The target is ABC-three component system middle component 7, from Selenomonas.

Target sequence: MRFPSKFTPYANSIFIYFPKILSLLNERDRTPAELIDELQIEAQELGDFISALNCLYALRQIDFNEKGMALHYVDKT

Starting nanobody, numbered sequentially along the chain rather than by an antibody scheme: EVQLVESGGGLVQAGESLRLSCAASGSIFNILAMGWYRQPPGKQREGVAAILSTGSTNYAESVKGRFAISKANAKNTVYLQMNSLRPEDTAVYYCKVQLFLGEYWGQGTQVTVSS

A model of the two together, with the target as the first chain:
């Protein structure tokens, strides 16, 4: 029995960014550009990385900080 | 919002060079990437080159070694140096700017390479 392999690999690839993004934002607020630099995101990864950020934003896990310049982890521990 | 001003297109002979530029203005805080796409006559738009805020670059295989993307951070401007142009490089070239919550496209500039 075969599942749709295209959808499954794509979903798994964006989820790998979630703990990395949240770990950095747990330390302090960071701009998306700072996240790209510190996670060493390459140009071919950018689409998946943006999708991961947008997903975290839609799930209300991250938001812009008060000045709107950096991302903030909403429920950090 | 973001405004993009493209320039540098035109008509050239095969083997010659062109340099495209694209200046971004407006709400351009936190640009993550800038790049170039092209649409050849009767074909779908395809990626040409991209440069990230970190300086990391990516090129379509068909242009590697001939095209070079660069940026001037102080001007929020991206450049595409196109060397050793071929008739198959003929297309409308579009600048793209990627932000976290959006992407923006230029209006396109025609590049025509005659044999």
């Amino acid at each position: 029995m075969r599942f749709p392999s295209k959808f499954t690999p794509y979903a798994n690839s964006i989820f790998i960014y979630f703990p990395k993004i949240l770990s950095l934002l747990n330390e302090r607020d960071r701009t998306p550009a700072e996240l790209i630099d510190e996670l060493q995101i390459e140009a071919q990864e950018l689409g998946d990385f943006i999708s991961a950020l947008n997903c975290l934003y839609a799930l209300r896990q991250i938001d812009f900080n008060e000045k709107g310049m950096a991302l903030h982890y909403v429920d950090k521990t | 919002e973001v405004q993009l001003v493209e320039s540098g297109g035109g008509l050239v002979q095969a083997g010659e060079s062109l340099r495209l530029s694209c200046a971004a203005s407006g709400s351009i805080f936190n640009i993550l990437a800038m790049g170039w796409y092209r649409q050849p006559p009767g074909k779908q738009r395809e990626g040409v080159a991209a440069i990230l805020s970190t300086g990391s670059t990516n090129y379509a295989e068909s242009v590697k070694g001939r095209f070079a993307i660069s940026k001037a951070n102080a001007k929020n401007t991206v450049y595409l140096q196109m060397n050793s142009l071929r008739p198959e490089d003929t297309a409308v070239y579009y600048c793209k700017v990627q932000l976290f919550l959006g992407e923006y496209w230029g209006q396109g500039t025609q590049v025509t390479v005659s044999s």

All structures and outcomes described here are computed predictions, not laboratory measurements.

The first round introduces p.Leu52Lys in the binder's CDR2, and the calculation strongly disfavors it. Leu52 rests against target Ala43 and Leu46, whereas the lysine variant cannot be placed on the target reliably. A long, charged side chain is probably a poor match for this nonpolar patch.

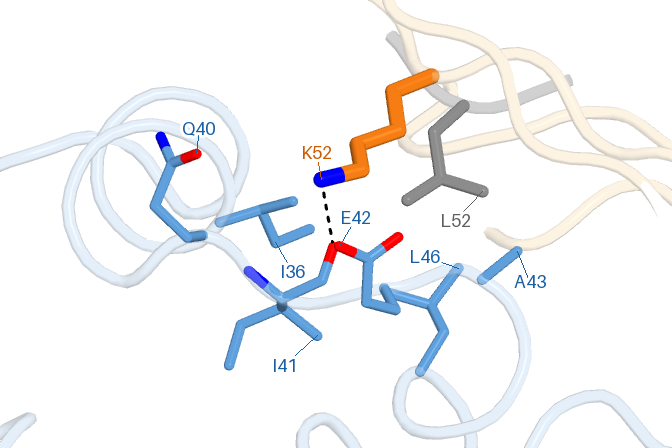
Binder p.Leu52Lys near target Ile36, Ala43 and Leu46, with the old side chain gray, the new one orange and target residues blue. Here and below, any dashes link polar atoms that lie close in one sampled model; the text follows the consensus of the predictions, so the two can differ.

Pairing p.Leu52Tyr with p.Leu101Met in CDR3 is disfavored relative to the starting design. The original leucines touch target Ala43 and Leu46 (from position 52) and Phe64 (from position 101), but the variant's binding geometry is uncertain. Tyrosine may be too bulky or methionine too flexible; the two effects cannot be separated.

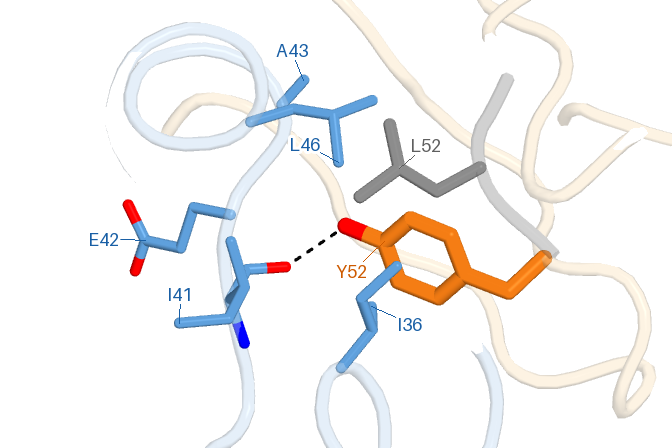
Binder p.Leu52Tyr beside target Ile36, Ala43 and Leu46.

In CDR1, p.Leu32Phe is disfavored by the calculation. The binder's Leu32 nestles among target Pro32, Ala33, Ile36 and Ile50, and no dependable complex emerges with phenylalanine. Both side chains are hydrophobic, so the likely difficulty is fitting a larger, rigid ring between these helical residues.

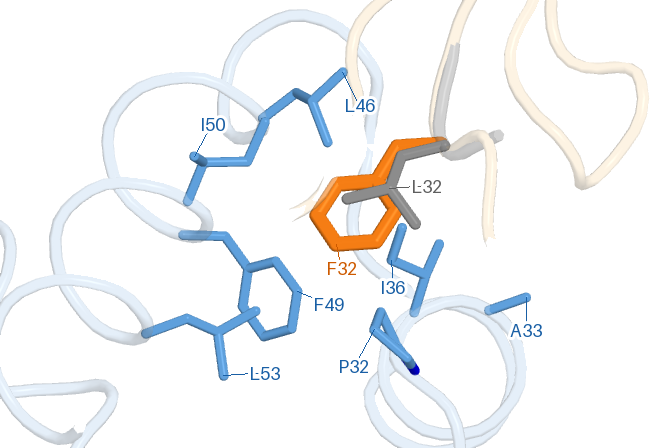
Binder p.Leu32Phe among target Pro32, Ala33, Ile36 and Ile50.

The next round combines p.Leu52Val and p.Ser53Phe in CDR2. The calculation favors the pair, which becomes the running best. Val52 keeps the contact with target Ala43 but gives up Leu46, while Phe53 lies against target Ala33 and Ile36, which serine only grazed. Nearby, binder Ser56 settles against target Glu42, and binder Thr54 loosens from Ile36. Covering nonpolar helix surface with a ring is a plausible source of the gain, although neither mutation is tested alone.

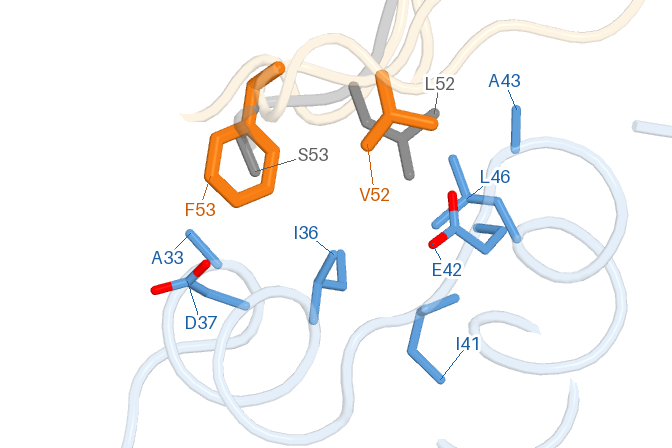
Binder p.Leu52Val and p.Ser53Phe with target Ala33, Ile36, Ala43 and Leu46.

Against this running best, p.Leu101Thr is strongly disfavored. Leu101 leans on Phe64, in a strand of the target, and threonine hardly reaches that ring. The shorter, more polar side chain presumably leaves the aromatic surface poorly covered.

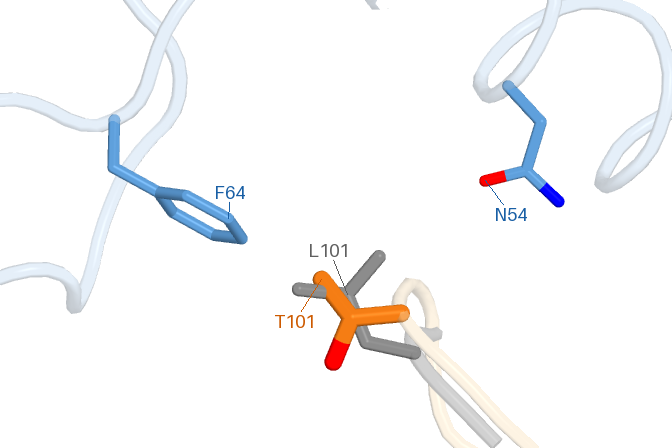
Binder p.Leu101Thr near target Asn54 and Phe64.

The CDR1 mutation p.Phe29Ser is favored by the calculation and is carried forward. Phe29 touches Met69 in a target loop, whereas Ser29 has no persistent partner on the target. The contacts do not explain the improvement, but they suggest that the interaction with Met69 is dispensable.

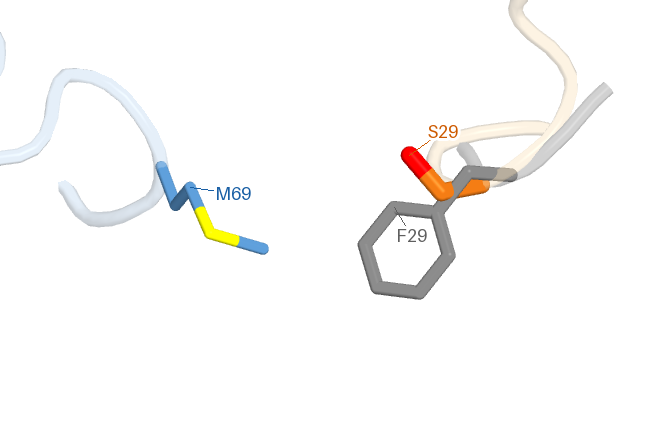
Binder p.Phe29Ser beside target Met69.

Together, p.Phe53Tyr and p.Thr54Phe are strongly disfavored. In the running best, Phe53 covers target Ala33 and Ile36, and Thr54 only brushes Ile36 and Asp37; the double mutant has no well-defined placement. An added hydroxyl near nonpolar surface, or crowding between neighboring rings, could be responsible.

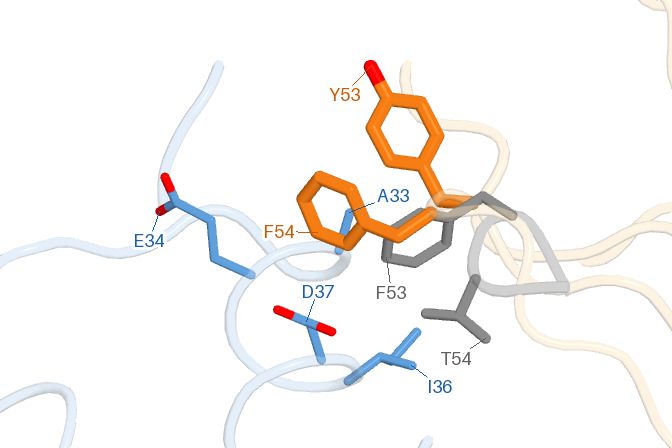
Binder p.Phe53Tyr and p.Thr54Phe along target Ala33, Glu34, Ile36 and Asp37.

Another CDR2 pair, p.Val52Phe with p.Asn58Glu, is heavily disfavored by the calculation. Val52 contacts target Ala43, and Asn58 contacts Ala43 and Gln44, but the model cannot settle on an arrangement once both are replaced. A ring at position 52 may be too large, and glutamate brings negative charge toward the region of target Glu42. Either could account for the result.

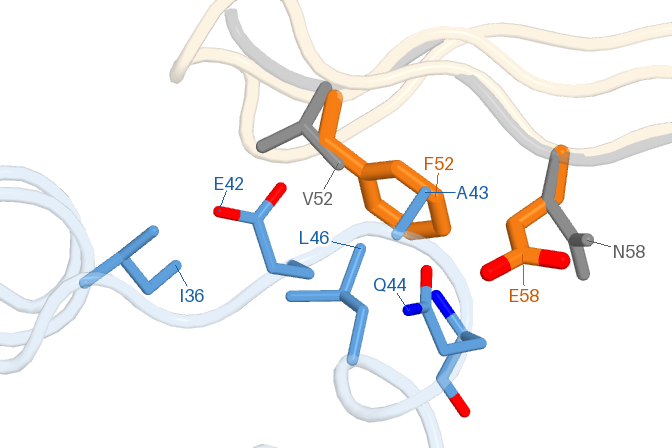
Binder p.Val52Phe and p.Asn58Glu, laid onto the earlier design's pose, near target Glu42, Ala43, Gln44 and Leu46.

Back in CDR3, p.Leu101Pro is strongly favored and joins the running best. Leu101 by now touches target Tyr57 and Phe64, while proline retains only Phe64. Binder Leu32 also loses target Ile50, and binder Phe100 loses Tyr57, so added contact is not the explanation. Proline may instead hold the loop in a suitable shape while still offering Phe64 a nonpolar ring, which threonine could not do.

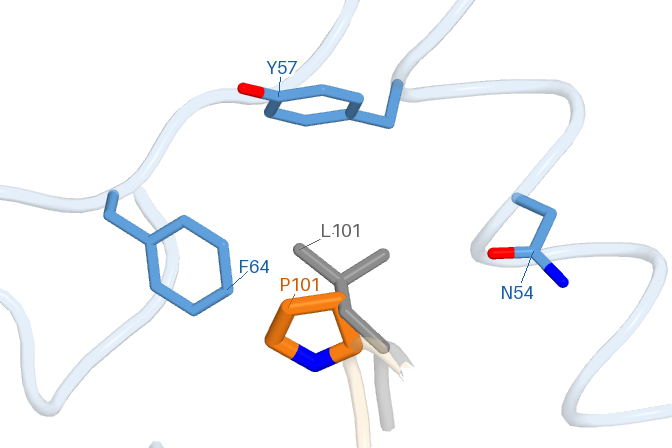
Binder p.Leu101Pro near target Asn54, Tyr57 and Phe64.

The calculation is essentially indifferent to p.Leu99Met, and the running best keeps leucine. Both side chains only skim target Ile50, consistent with a peripheral role for this CDR3 position. Binder Phe100 regains its contact with target Tyr57, without evident benefit.

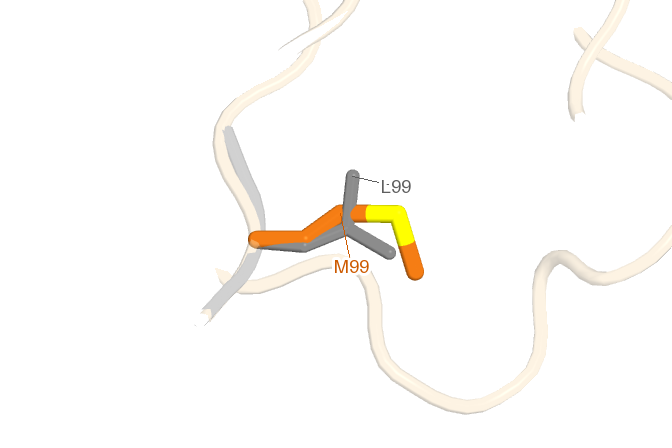
Binder p.Leu99Met, with no target residue close enough to be drawn.

The round with p.Ser56Ala in CDR2 is disfavored. Ser56 sits against target Glu42 and forms hydrogen bonds to that residue and to the backbone of target Ala43. Alanine lacks the hydroxyl and makes only glancing contact with both. Since little else distinguishes the two side chains, the lost hydrogen bonds are the likely cause.

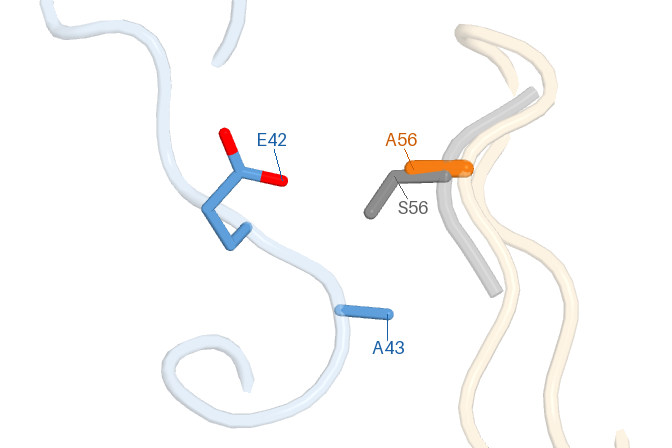
Binder p.Ser56Ala beside target Glu42 and Ala43.

With p.Phe100Leu in CDR3, the design is strongly disfavored by the calculation. Phe100 occupies a site formed by target Pro32, Leu53, Asn54, Phe64 and Leu71, spanning helix and strand, and the leucine variant finds no convincing fit. Hydrophobicity alone appears insufficient: the broad aromatic ring probably fills this site and anchors the complex.

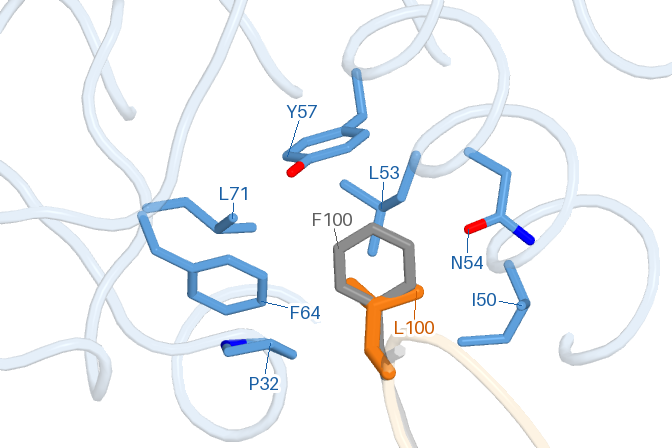
Binder p.Phe100Leu surrounded by target Pro32, Leu53, Asn54, Tyr57, Phe64 and Leu71.

Changing both of its neighbors, through p.Leu99Tyr and p.Pro101Val, is also strongly disfavored. Leu99 lies at the fringe of target Ile50 and Pro101 rests on target Phe64, but the variant's orientation is unresolved. Losing proline's backbone restraint would fit the earlier rounds, though the bulk of tyrosine may contribute as well.

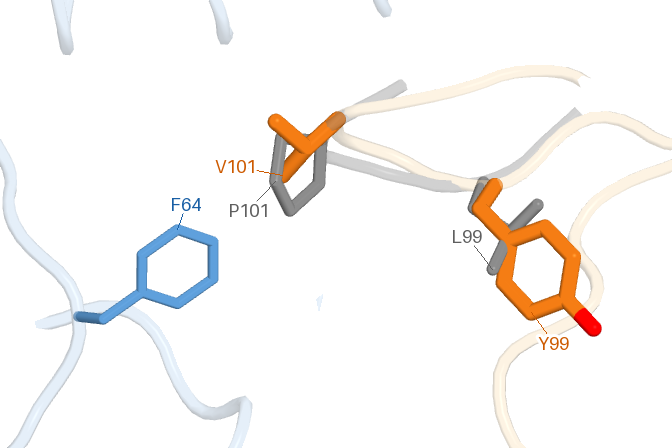
Binder p.Leu99Tyr and p.Pro101Val with target Phe64.

Tested alone, p.Thr54Phe is disfavored by the calculation. Threonine makes slight contact with target Ile36 and Asp37, whereas phenylalanine presses against Asp37. A nonpolar ring beside a carboxylate may hinder its hydration while offering little in return. The penalty is milder than in the pairing with p.Phe53Tyr, hinting that tyrosine added to that loss, although the running best has changed in between.

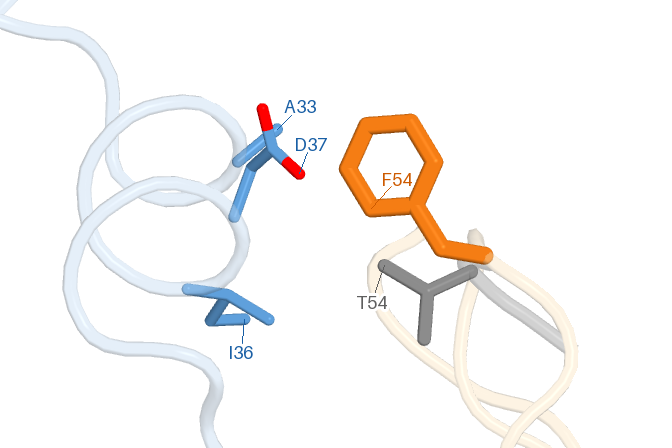
Binder p.Thr54Phe near target Ala33, Ile36 and Asp37.

The calculation strongly disfavors p.Leu32Tyr. The binder's leucine contacts target Pro32, Ala33 and Ile36, and tyrosine, like phenylalanine before it, yields no trustworthy model of the complex. Both results suggest a site too tight for an aromatic ring, and burying a hydroxyl could add a further cost.

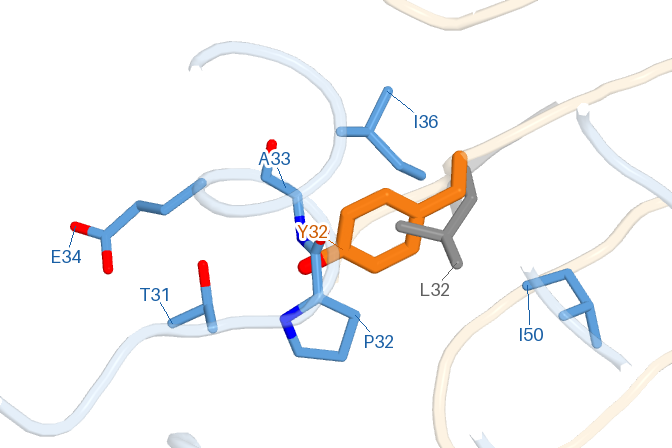
Binder p.Leu32Tyr, laid onto the earlier design's pose, among target Pro32, Ala33, Ile36 and Ile50.

The mutation p.Leu99Val is neither favored nor disfavored, and it is not retained. Valine loses even the marginal contact that leucine makes with target Ile50, while binder Phe100 again picks up target Tyr57. As with methionine, neither difference seems to matter much.

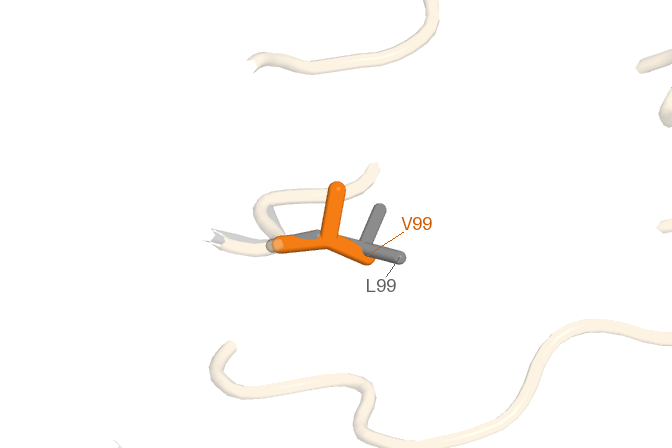
Binder p.Leu99Val, with no target residue within drawing range.

In CDR1, p.Asn30Glu is about neutral in the calculation, so asparagine stays. In the starting design, Asn30 touched target Pro32 and hydrogen-bonded to the backbone of target Ala33, but in the running best it only grazes Met69. Glutamate reaches target Ala33 with no clear gain, suggesting a tolerant position at the rim.

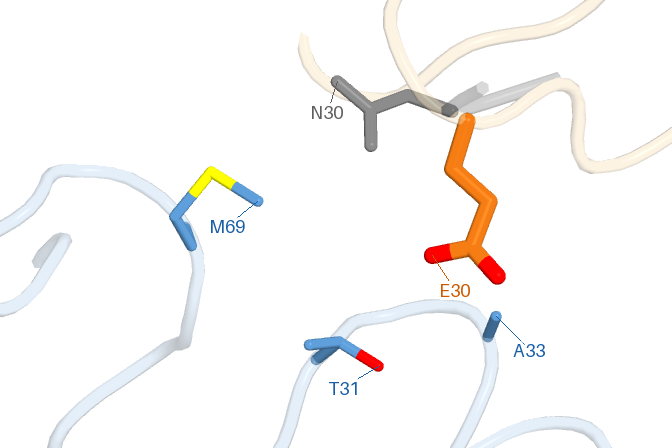
Binder p.Asn30Glu near target Thr31, Ala33 and Met69.

Also in CDR1, p.Ala33Ile is strongly disfavored by the calculation. The binder's Ala33 makes faint contact with target Leu46, and the isoleucine variant cannot be positioned with any certainty. The branched side chain may crowd the target or disturb the binder's own loops; so light an original contact does not distinguish these explanations.

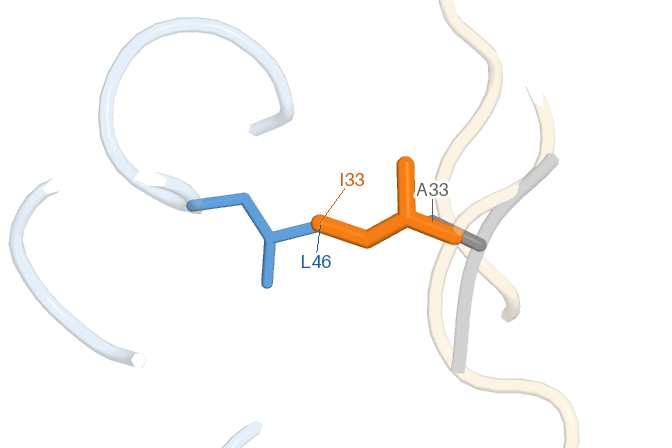
Binder p.Ala33Ile, laid onto the earlier design's pose, beside target Leu46.

The best design overall carries p.Phe29Ser, p.Leu52Val, p.Ser53Phe and p.Leu101Pro. The calculation strongly favors it over the starting nanobody, and its interface is predicted with confidence.

Final sequence: EVQLVESGGGLVQAGESLRLSCAASGSISNILAMGWYRQPPGKQREGVAAIVFTGSTNYAESVKGRFAISKANAKNTVYLQMNSLRPEDTAVYYCKVQLFPGEYWGQGTQVTVSS

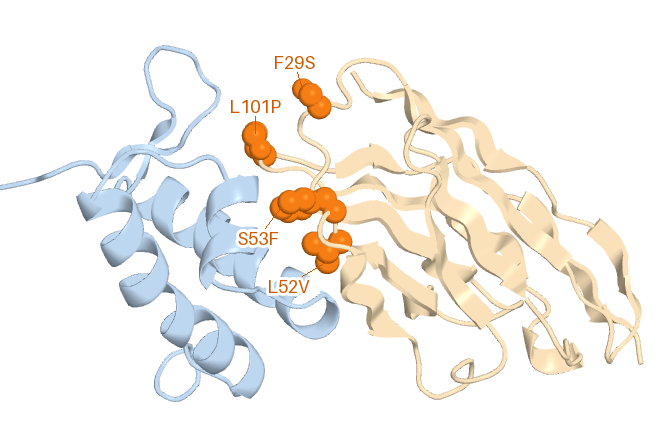
The final complex, with the target pale blue, the binder pale orange and side chains that differ from the start as orange spheres.

Against this target, the predictions favor closely fitted nonpolar side chains supported by a small polar anchor. In CDR3, they favor phenylalanine at binder position 100, filling the site between target Pro32, Leu53, Asn54, Phe64 and Leu71, with proline at 101 against Phe64. The target helix bearing Pro32, Ala33 and Ile36 is best met by leucine at binder position 32 and phenylalanine at 53, the latter favored jointly with a compact valine at 52 on target Ala43. Binder Ser56 supplies the hydroxyl for target Glu42 and the Ala43 backbone. Binder Asn58, on target Ala43 and Gln44, and binder Gln98, on target Ile50, complete the interface, though neither is varied alone.

Binder positions 30 and 99 tolerate the single substitutions tried, and serine is preferred to phenylalanine at 29. The predictions argue against aromatic rings at 32, added bulk at 33, phenylalanine at 54, alanine at 56, leucine at 100, threonine at 101 and lysine at 52. Aromatic residues at 52 also fare poorly, although they are seen only in paired mutations.